# Reading a minibinder's contacts with YciE, edit by edit

A histidine sits partway along a helix of the target, with small alanines and polar amides for neighbours. It belongs to YciE, a ferritin-like metal-binding protein from an unclassified Phyllobacterium. Every structure and binding outcome here is computed, not measured.

Target: MKTLAELFEHTLKDVYYAENAIVKALPKVSKTVKNTELKKAVDHHLEETKGQIETLKKVFKTINVKPEGEKCDATDGLLKETDGLMTEAQGVALDAGVLAACQAVEHYEIARYGSLREWAKVLGNEKAHVLLSEILDQENAANNKLTNLAVTAVNK

Starting binder: YSAEEMREMMRMMESLEEAADVMAKSSPKVRRRFRRLIRRLMAFAEREDDPEAREFARALRRILRKV

Here is the predicted structure of the unmutated complex.
């Protein structure tokens, strides 16, 4: 068993990998989806994700670790299925499937950032706790926007 | 967990069920992709040591039966 500090570092590298993979994936998602409000939400989230990568670099600094990712199979798997849906689905099914995939990715991230925020508190790393809380607030807001679009427009 | 966070999770689950209704009418290839997506999310939820994650996994299992 590794220490809580080692678990924090490992999970931090996991989300860093995930955010970088998402930044690479979102432009194609934006180009592919048909609903204009969904496209706008994806574009906005792309810009937020870039900012979250910069915030994560500050979190790495608080533990004196170089910002680098560790391959995350969960994220890669979710993004692989997202790409498959974009290739194979059409019409309403395309937007609904891609939106659900985005929600799945957001759920994964919210869970990981929630853990990181709590562990920063337990470890007494107040700077990391503040930075991670900011990211988590953004992720929750993004997921709420996606859910609202699903209920009001996309999945009908 | 805050009341708002629980409300957001419930709304997400409802939206995923609506997406499943759309997917159930889709081609076999699209349905297969969606099922794989849900299974990956379910596997993640099942690994969490948290009662709320277990409820989420149960809801995802029900969604799989629809698609």
């Amino acid at each position: 068993m590794k220490t809580l500090a080692e678990l924090f570092e490992h999970t931090l590298k996991d989300v860093y990998y995930a955010e970088n993979a998402i930044v690479k994936a979102l432009p194609k998602v934006s180009k592919t989806v048909k609903n204009t409000e969904l496209k706008k939400a994806v574009d906005h989230h792309l810009e937020e994700t870039k900012g979250q990568i910069e915030t994560l670099k500050k979190v790495f600094k608080t533990i004196n670790v170089k910002p680098e990712g560790e391959k995350c199979d969960a994220t890669d798997g979710l993004l692989k299925e997202t790409d498959g849906l974009m290739t194979e689905a059409q019409g309403v099914a395309l937007d609904a499937g891609v939106l659900a995939a985005c929600q799945a990715v957001e759920h994964y991230e919210i869970a990981r950032y929630g853990s990181l925020r709590e562990w920063a508190k337990v470890l007494g790393n107040e700077k990391a706790h503040v930075l991670l809380s900011e990211i988590l607030d953004q992720e929750n807001a993004a997921n709420n926007k996606l859910t609202n679009l699903a209920v009001t427009a996309v999945n009908k | 967990y805050s009341a708002e966070e629980m409300r957001e999770m419930m709304r997400m689950m409802e939206s995923l069920e609506e997406a499943a209704d759309v997917m159930a009418k889709s081609s076999p290839k699209v349905r297969r992709r969606f099922r794989r997506l849900i299974r990956r999310l379910m596997a993640f939820a099942e690994r969490e040591d948290d009662p709320e994650a277990r409820e989420f996994a149960r809801a995802l299992r029900r969604i799989l039966r629809k698609v």

The binder has 67 residues in three helices, and every residue I name above 70 is the target's. Each round edits the best design so far, the template, and is compared with it.

## Round 1: E5I and F34L

Together, E5I and F34L bring a large predicted loss in affinity. On helix 1, E5 only grazes N140, whereas I5 rests against I110 and G114. Position 34, on helix 2, stays at the fringe of L85 and A100. Further along, V22 loses V92 and A93, and S15 loses its backbone hydrogen bond to N155. The binder seems to shift, but neither edit can be singled out.

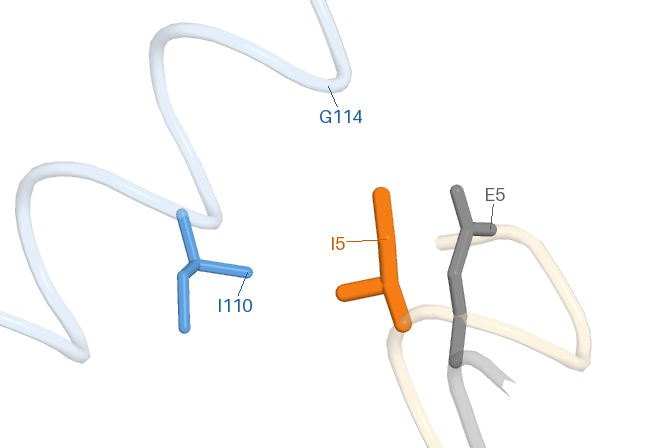
E5I by target I110 and G114, with the old binder laid onto the new pose, the old side chain gray, the new one orange and target residues blue. Each close-up shows one of several predicted models, with close polar atoms joined by dashes; some don't hold up in repeat predictions, and the text doesn't count them.

## Round 2: K29R

The computed verdict on K29R is inconsequential. This helix 2 lysine lies against E88, and arginine keeps the charge but hardly reaches it. That contact probably contributes little, and K29 stays.

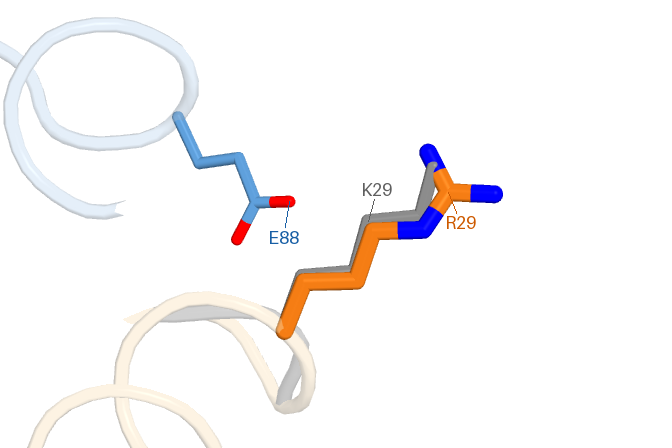
K29R beside target E88.

## Round 3: E8R

E8R leads to a predicted affinity gain. The helix 1 glutamate merely brushes N140 and N144. Arginine hydrogen-bonds to H107, N140 and N143 and lies against I110, although M23 lets go of G97. Its reach and multiple donors plausibly suit this polar patch. E8R joins the template.

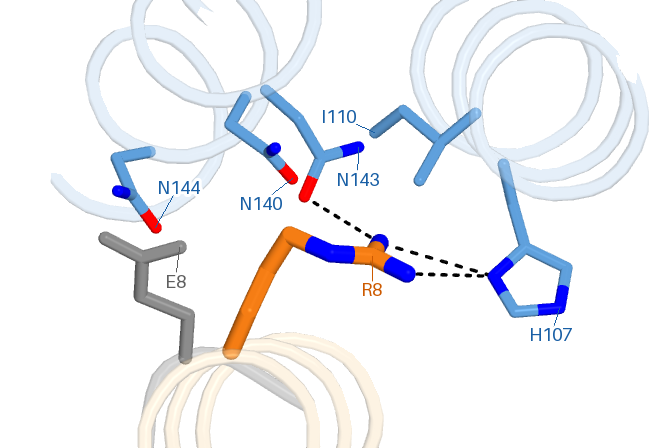
E8R among target H107, I110, N140, N143 and N144.

## Round 4: A19H

My summary of the prediction for A19H is "much worse". The helix 1 alanine sits lightly by A96, A100 and N155. Histidine presses against A96, L99, A100 and A150 and hydrogen-bonds to Q103. These extra contacts don't explain the loss, though a bulky polar ring may be costly in a tight, largely nonpolar spot.

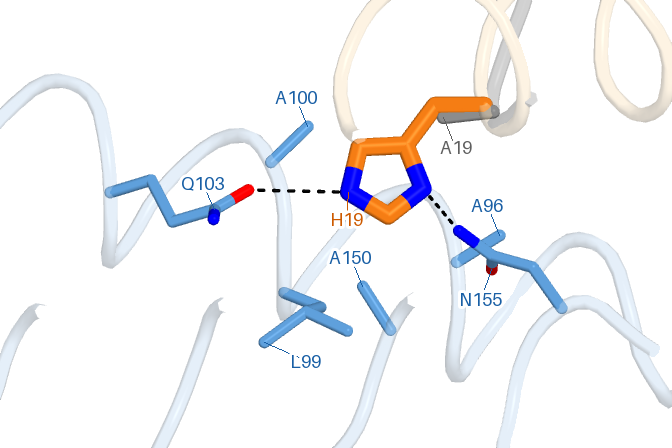
A19H with target A96, L99, A100, Q103, A150 and N155.

## Round 5: E18Q and V22I

The variant with E18Q and V22I is predicted to outperform the template. Both are on helix 1. Q18 drops a negative charge and still touches N155. The larger I22 keeps V92 and A93 and trades A96 for N155, while E14 picks up V151. The fit near the target's C-terminus may be closer, but the credit can't be divided. Both edits carry forward.

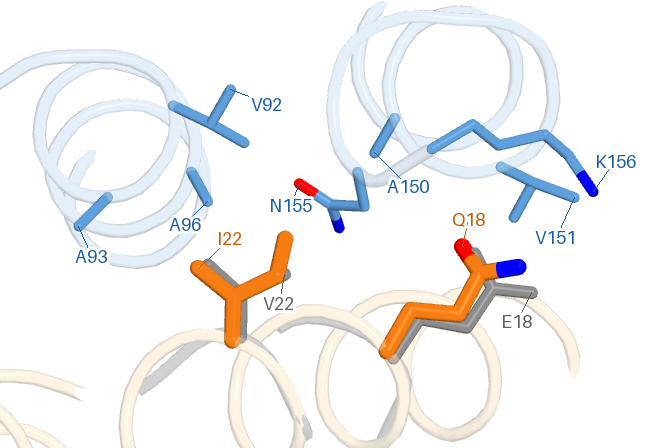
V22I and E18Q near target V92, A93, A96, V151 and N155.

## Round 6: S15D

With S15D, modelled affinity falls sharply. This helix 1 serine hydrogen-bonds to Q103 and, through backbone, to N155. Aspartate keeps the Q103 bond and meets T147 and A150, but the N155 bond goes, as do the links from R8 to N143, E14 to V151 and I22 to N155. I infer that a larger, charged group fits poorly here.

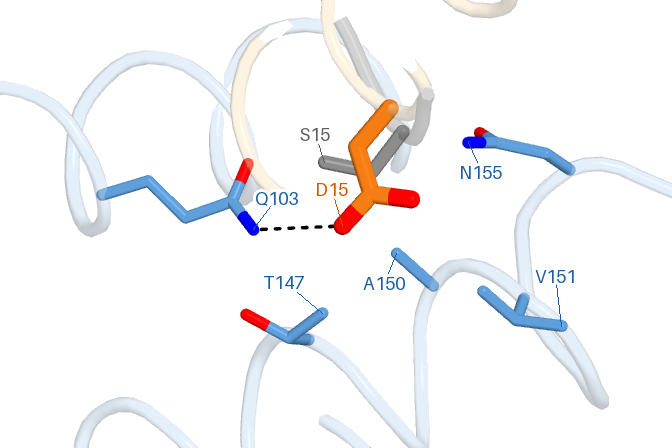
S15D with target Q103, T147, A150, V151 and N155.

## Round 7: M12R

M12R is judged detrimental to predicted binding. The helix 1 methionine lies across Q103 and H107. Arginine instead hydrogen-bonds to H107 and N143, and R8 loses both of those bonds along with its I110 contact. The two arginines appear to compete for the same partners.

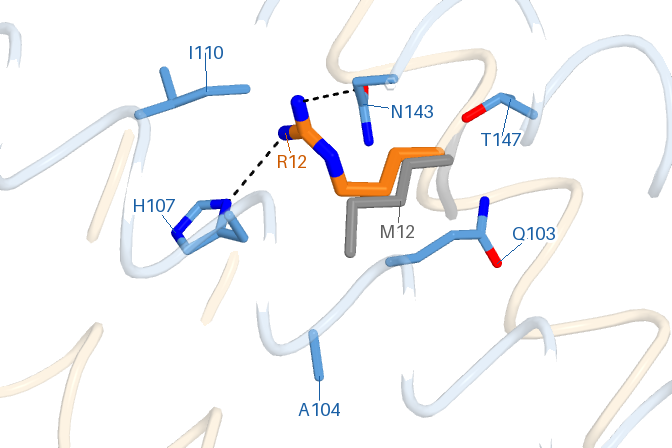
M12R near target Q103, H107, I110 and N143.

## Round 8: R8M and S15M

Combining R8M and S15M gives a steep drop in expected affinity. M8 still touches I110 and N143 but gives up the hydrogen bonds to H107 and N143. M15 swaps serine's Q103 bond for packing against A100, Q103 and A150, keeping the backbone bond to N155. Lost polar bonds or crowding at 15 could each be responsible.

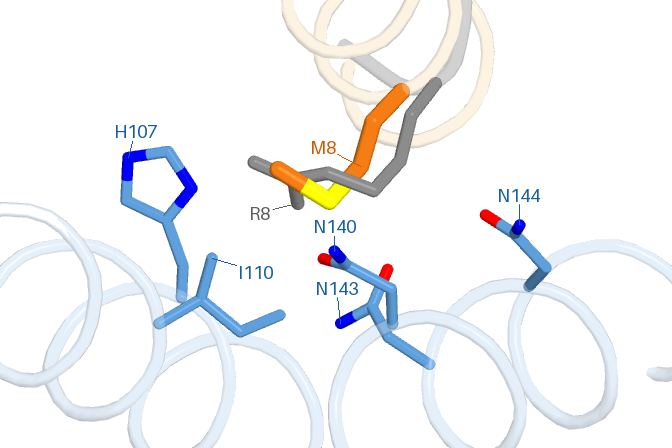
R8M with target H107, I110, N140, N143 and N144.

## Round 9: M12F

In a word, the prediction for M12F is neutral. Phenylalanine covers Q103 and H107 just as methionine does. Taken with M12R, this suggests that the position needs a nonpolar surface more than a particular shape. The template keeps M12.

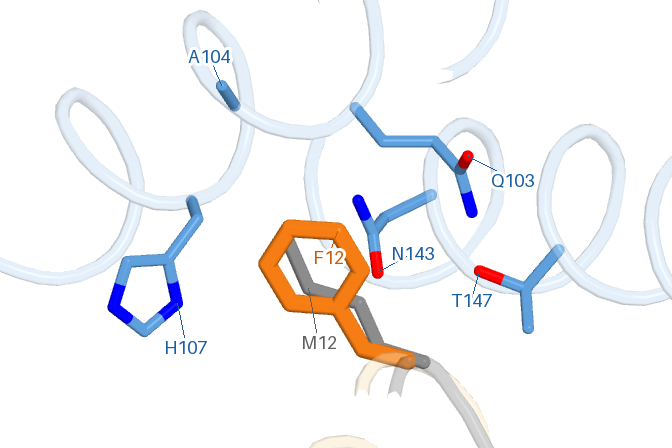
M12F near target Q103, A104 and H107.

## Round 10: S26R

S26R performs on par with the template in the model. The serine, in the loop after helix 1, only skims A93. Arginine makes fuller contact but finds no polar partner, which may be why it adds nothing. It is not kept.

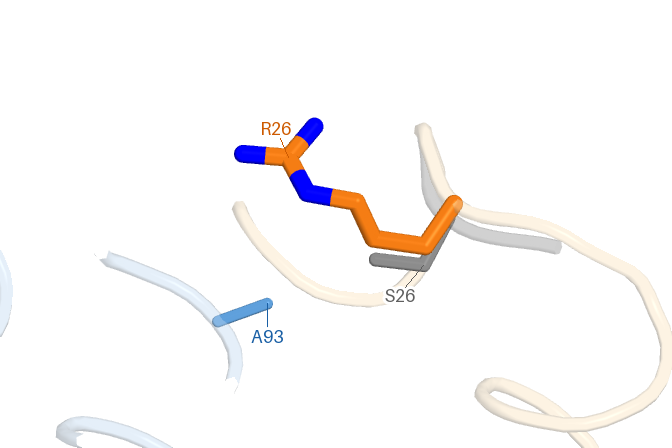
S26R beside target A93.

## Round 11: L16F

L16F registers a gain in predicted affinity. The helix 1 leucine touches A100, and phenylalanine spans both A100 and Q103. Q18 also gains packing with V151 and a hydrogen bond to its backbone, while F44 loses H107. The ring probably fills room left by the target's small alanine. L16F enters the template.

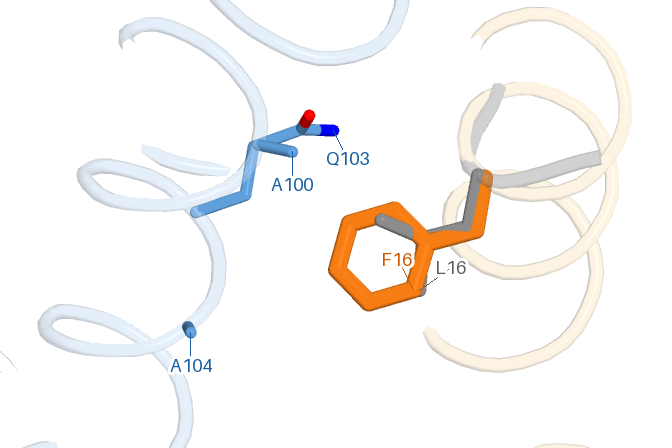
L16F with target A100, Q103 and A104.

## Round 12: L41Y

The verdict on L41Y is weaker predicted binding. On helix 2, both side chains sit against A104 and H107, and tyrosine adds a hydrogen bond to H107. However, R8 loses H107, I110 and N143. As with M12R, a new bond to the histidine seems to displace a more useful arrangement.

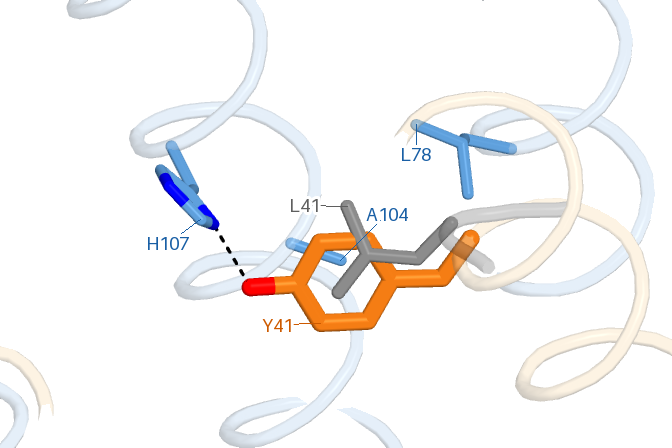
L41Y with target L78, A104 and H107.

## Round 13: S15A

S15A comes out at predicted parity. Alanine gives up the Q103 hydrogen bond and retains the backbone bond to N155, while Q18 loses some contact with V151. Since aspartate keeps the Q103 bond and fares badly, small size probably matters more than that bond. S15 stays.

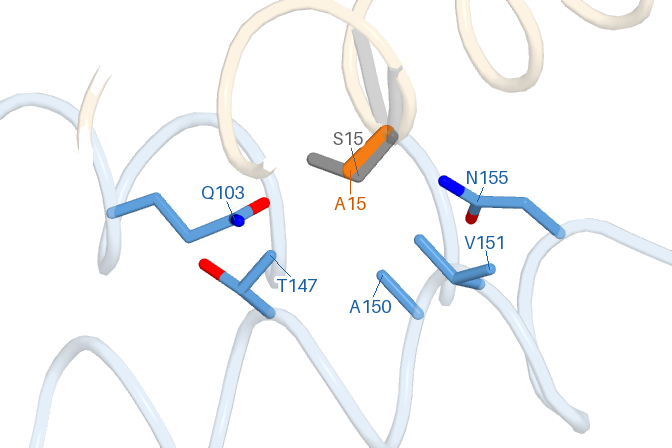
S15A with target Q103, T147, A150, V151 and N155.

## Round 14: A19H and M23L

I'd sum up A19H with M23L as far worse in predicted binding. H19 again wedges against A96, L99, A100 and A150 and bonds to Q103. One helical turn on, L23 keeps A93 and exchanges A96 for G97. The bonds from R8 to H107 and S15 to N155 disappear. Round 4 makes histidine the likely cause, leaving M23L's own effect unknown.

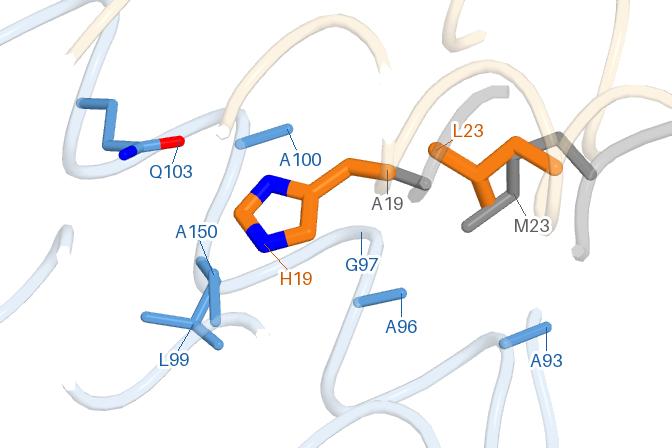
A19H and M23L near target A93, A96, G97, L99, A100 and Q103.

## Round 15: F44I and R65A

The variant with F44I and R65A is expected to bind about as well as the template. On helix 2, F44 touches Y108, A111 and R112, whereas I44 keeps Y108 and turns to A74 and L78. Position 65, on helix 3, has no lasting target contact either way. One nonpolar patch may substitute for the other, and neither edit is kept.

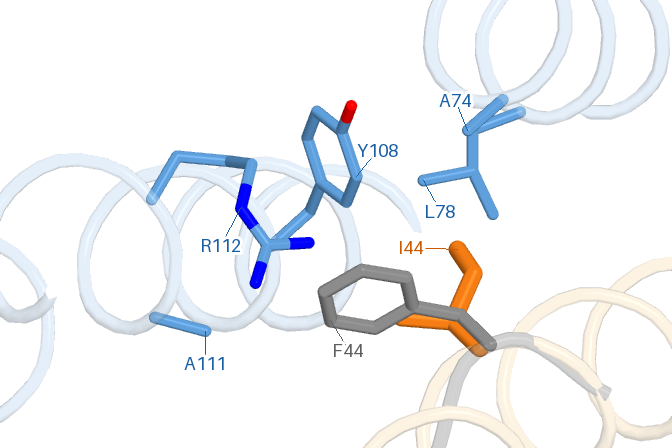
F44I with target A74, L78, Y108, A111 and R112.

## Round 16: A19H and L41Y

Pairing A19H with L41Y produces a large loss in computed affinity. H19 pushes against A96, L99 and A100 and bonds to Q103, where alanine makes only light contacts. Y41 adds its H107 bond, and R8 again loses H107, I110 and N143. Each edit is unfavorable alone, and neither rescues the other.

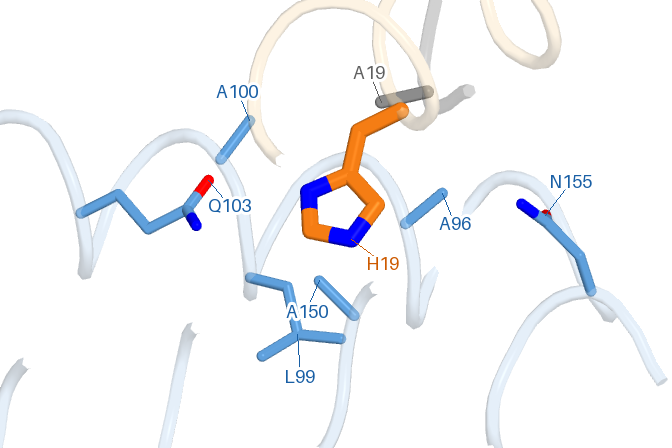
A19H near target A96, L99, A100 and Q103.

## The resulting design

The best design is the round 11 template, carrying E8R, L16F, E18Q and V22I. It is predicted to bind far better than the start, with a confidently modelled interface.

Final binder: YSAEEMRRMMRMMESFEQAADIMAKSSPKVRRRFRRLIRRLMAFAEREDDPEAREFARALRRILRKV

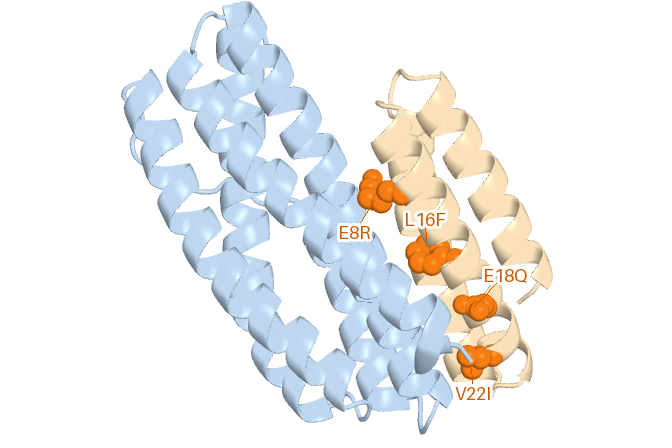
The final complex, with the target pale blue, the binder pale orange and side chains that differ from the start as orange spheres.

## What this target wants

Around the target's H107, the predictions favor arginine at binder position 8, bonding to H107 and N143, with nonpolar support from methionine or phenylalanine at 12 and leucine at 41. They disfavor rival donors such as R12 and Y41.

Further along helix 1, they favor phenylalanine at 16 over A100 and Q103, serine or alanine at 15, and alanine at 19. Avoid aspartate at 15 and histidine at 19, despite their extra contacts. Q18 and I22, favored as a pair, cover V92, A93, V151 and N155.

On helix 2, R33, R36 and R40 form salt bridges with E81, R33 also pairs with E88, and L37 rests against A100 and A101. These positions are never edited, so keeping their charges and nonpolar packing is supported only by the modelled contacts. Positions 26, 29, 44 and 65 appear tolerant of the changes tried.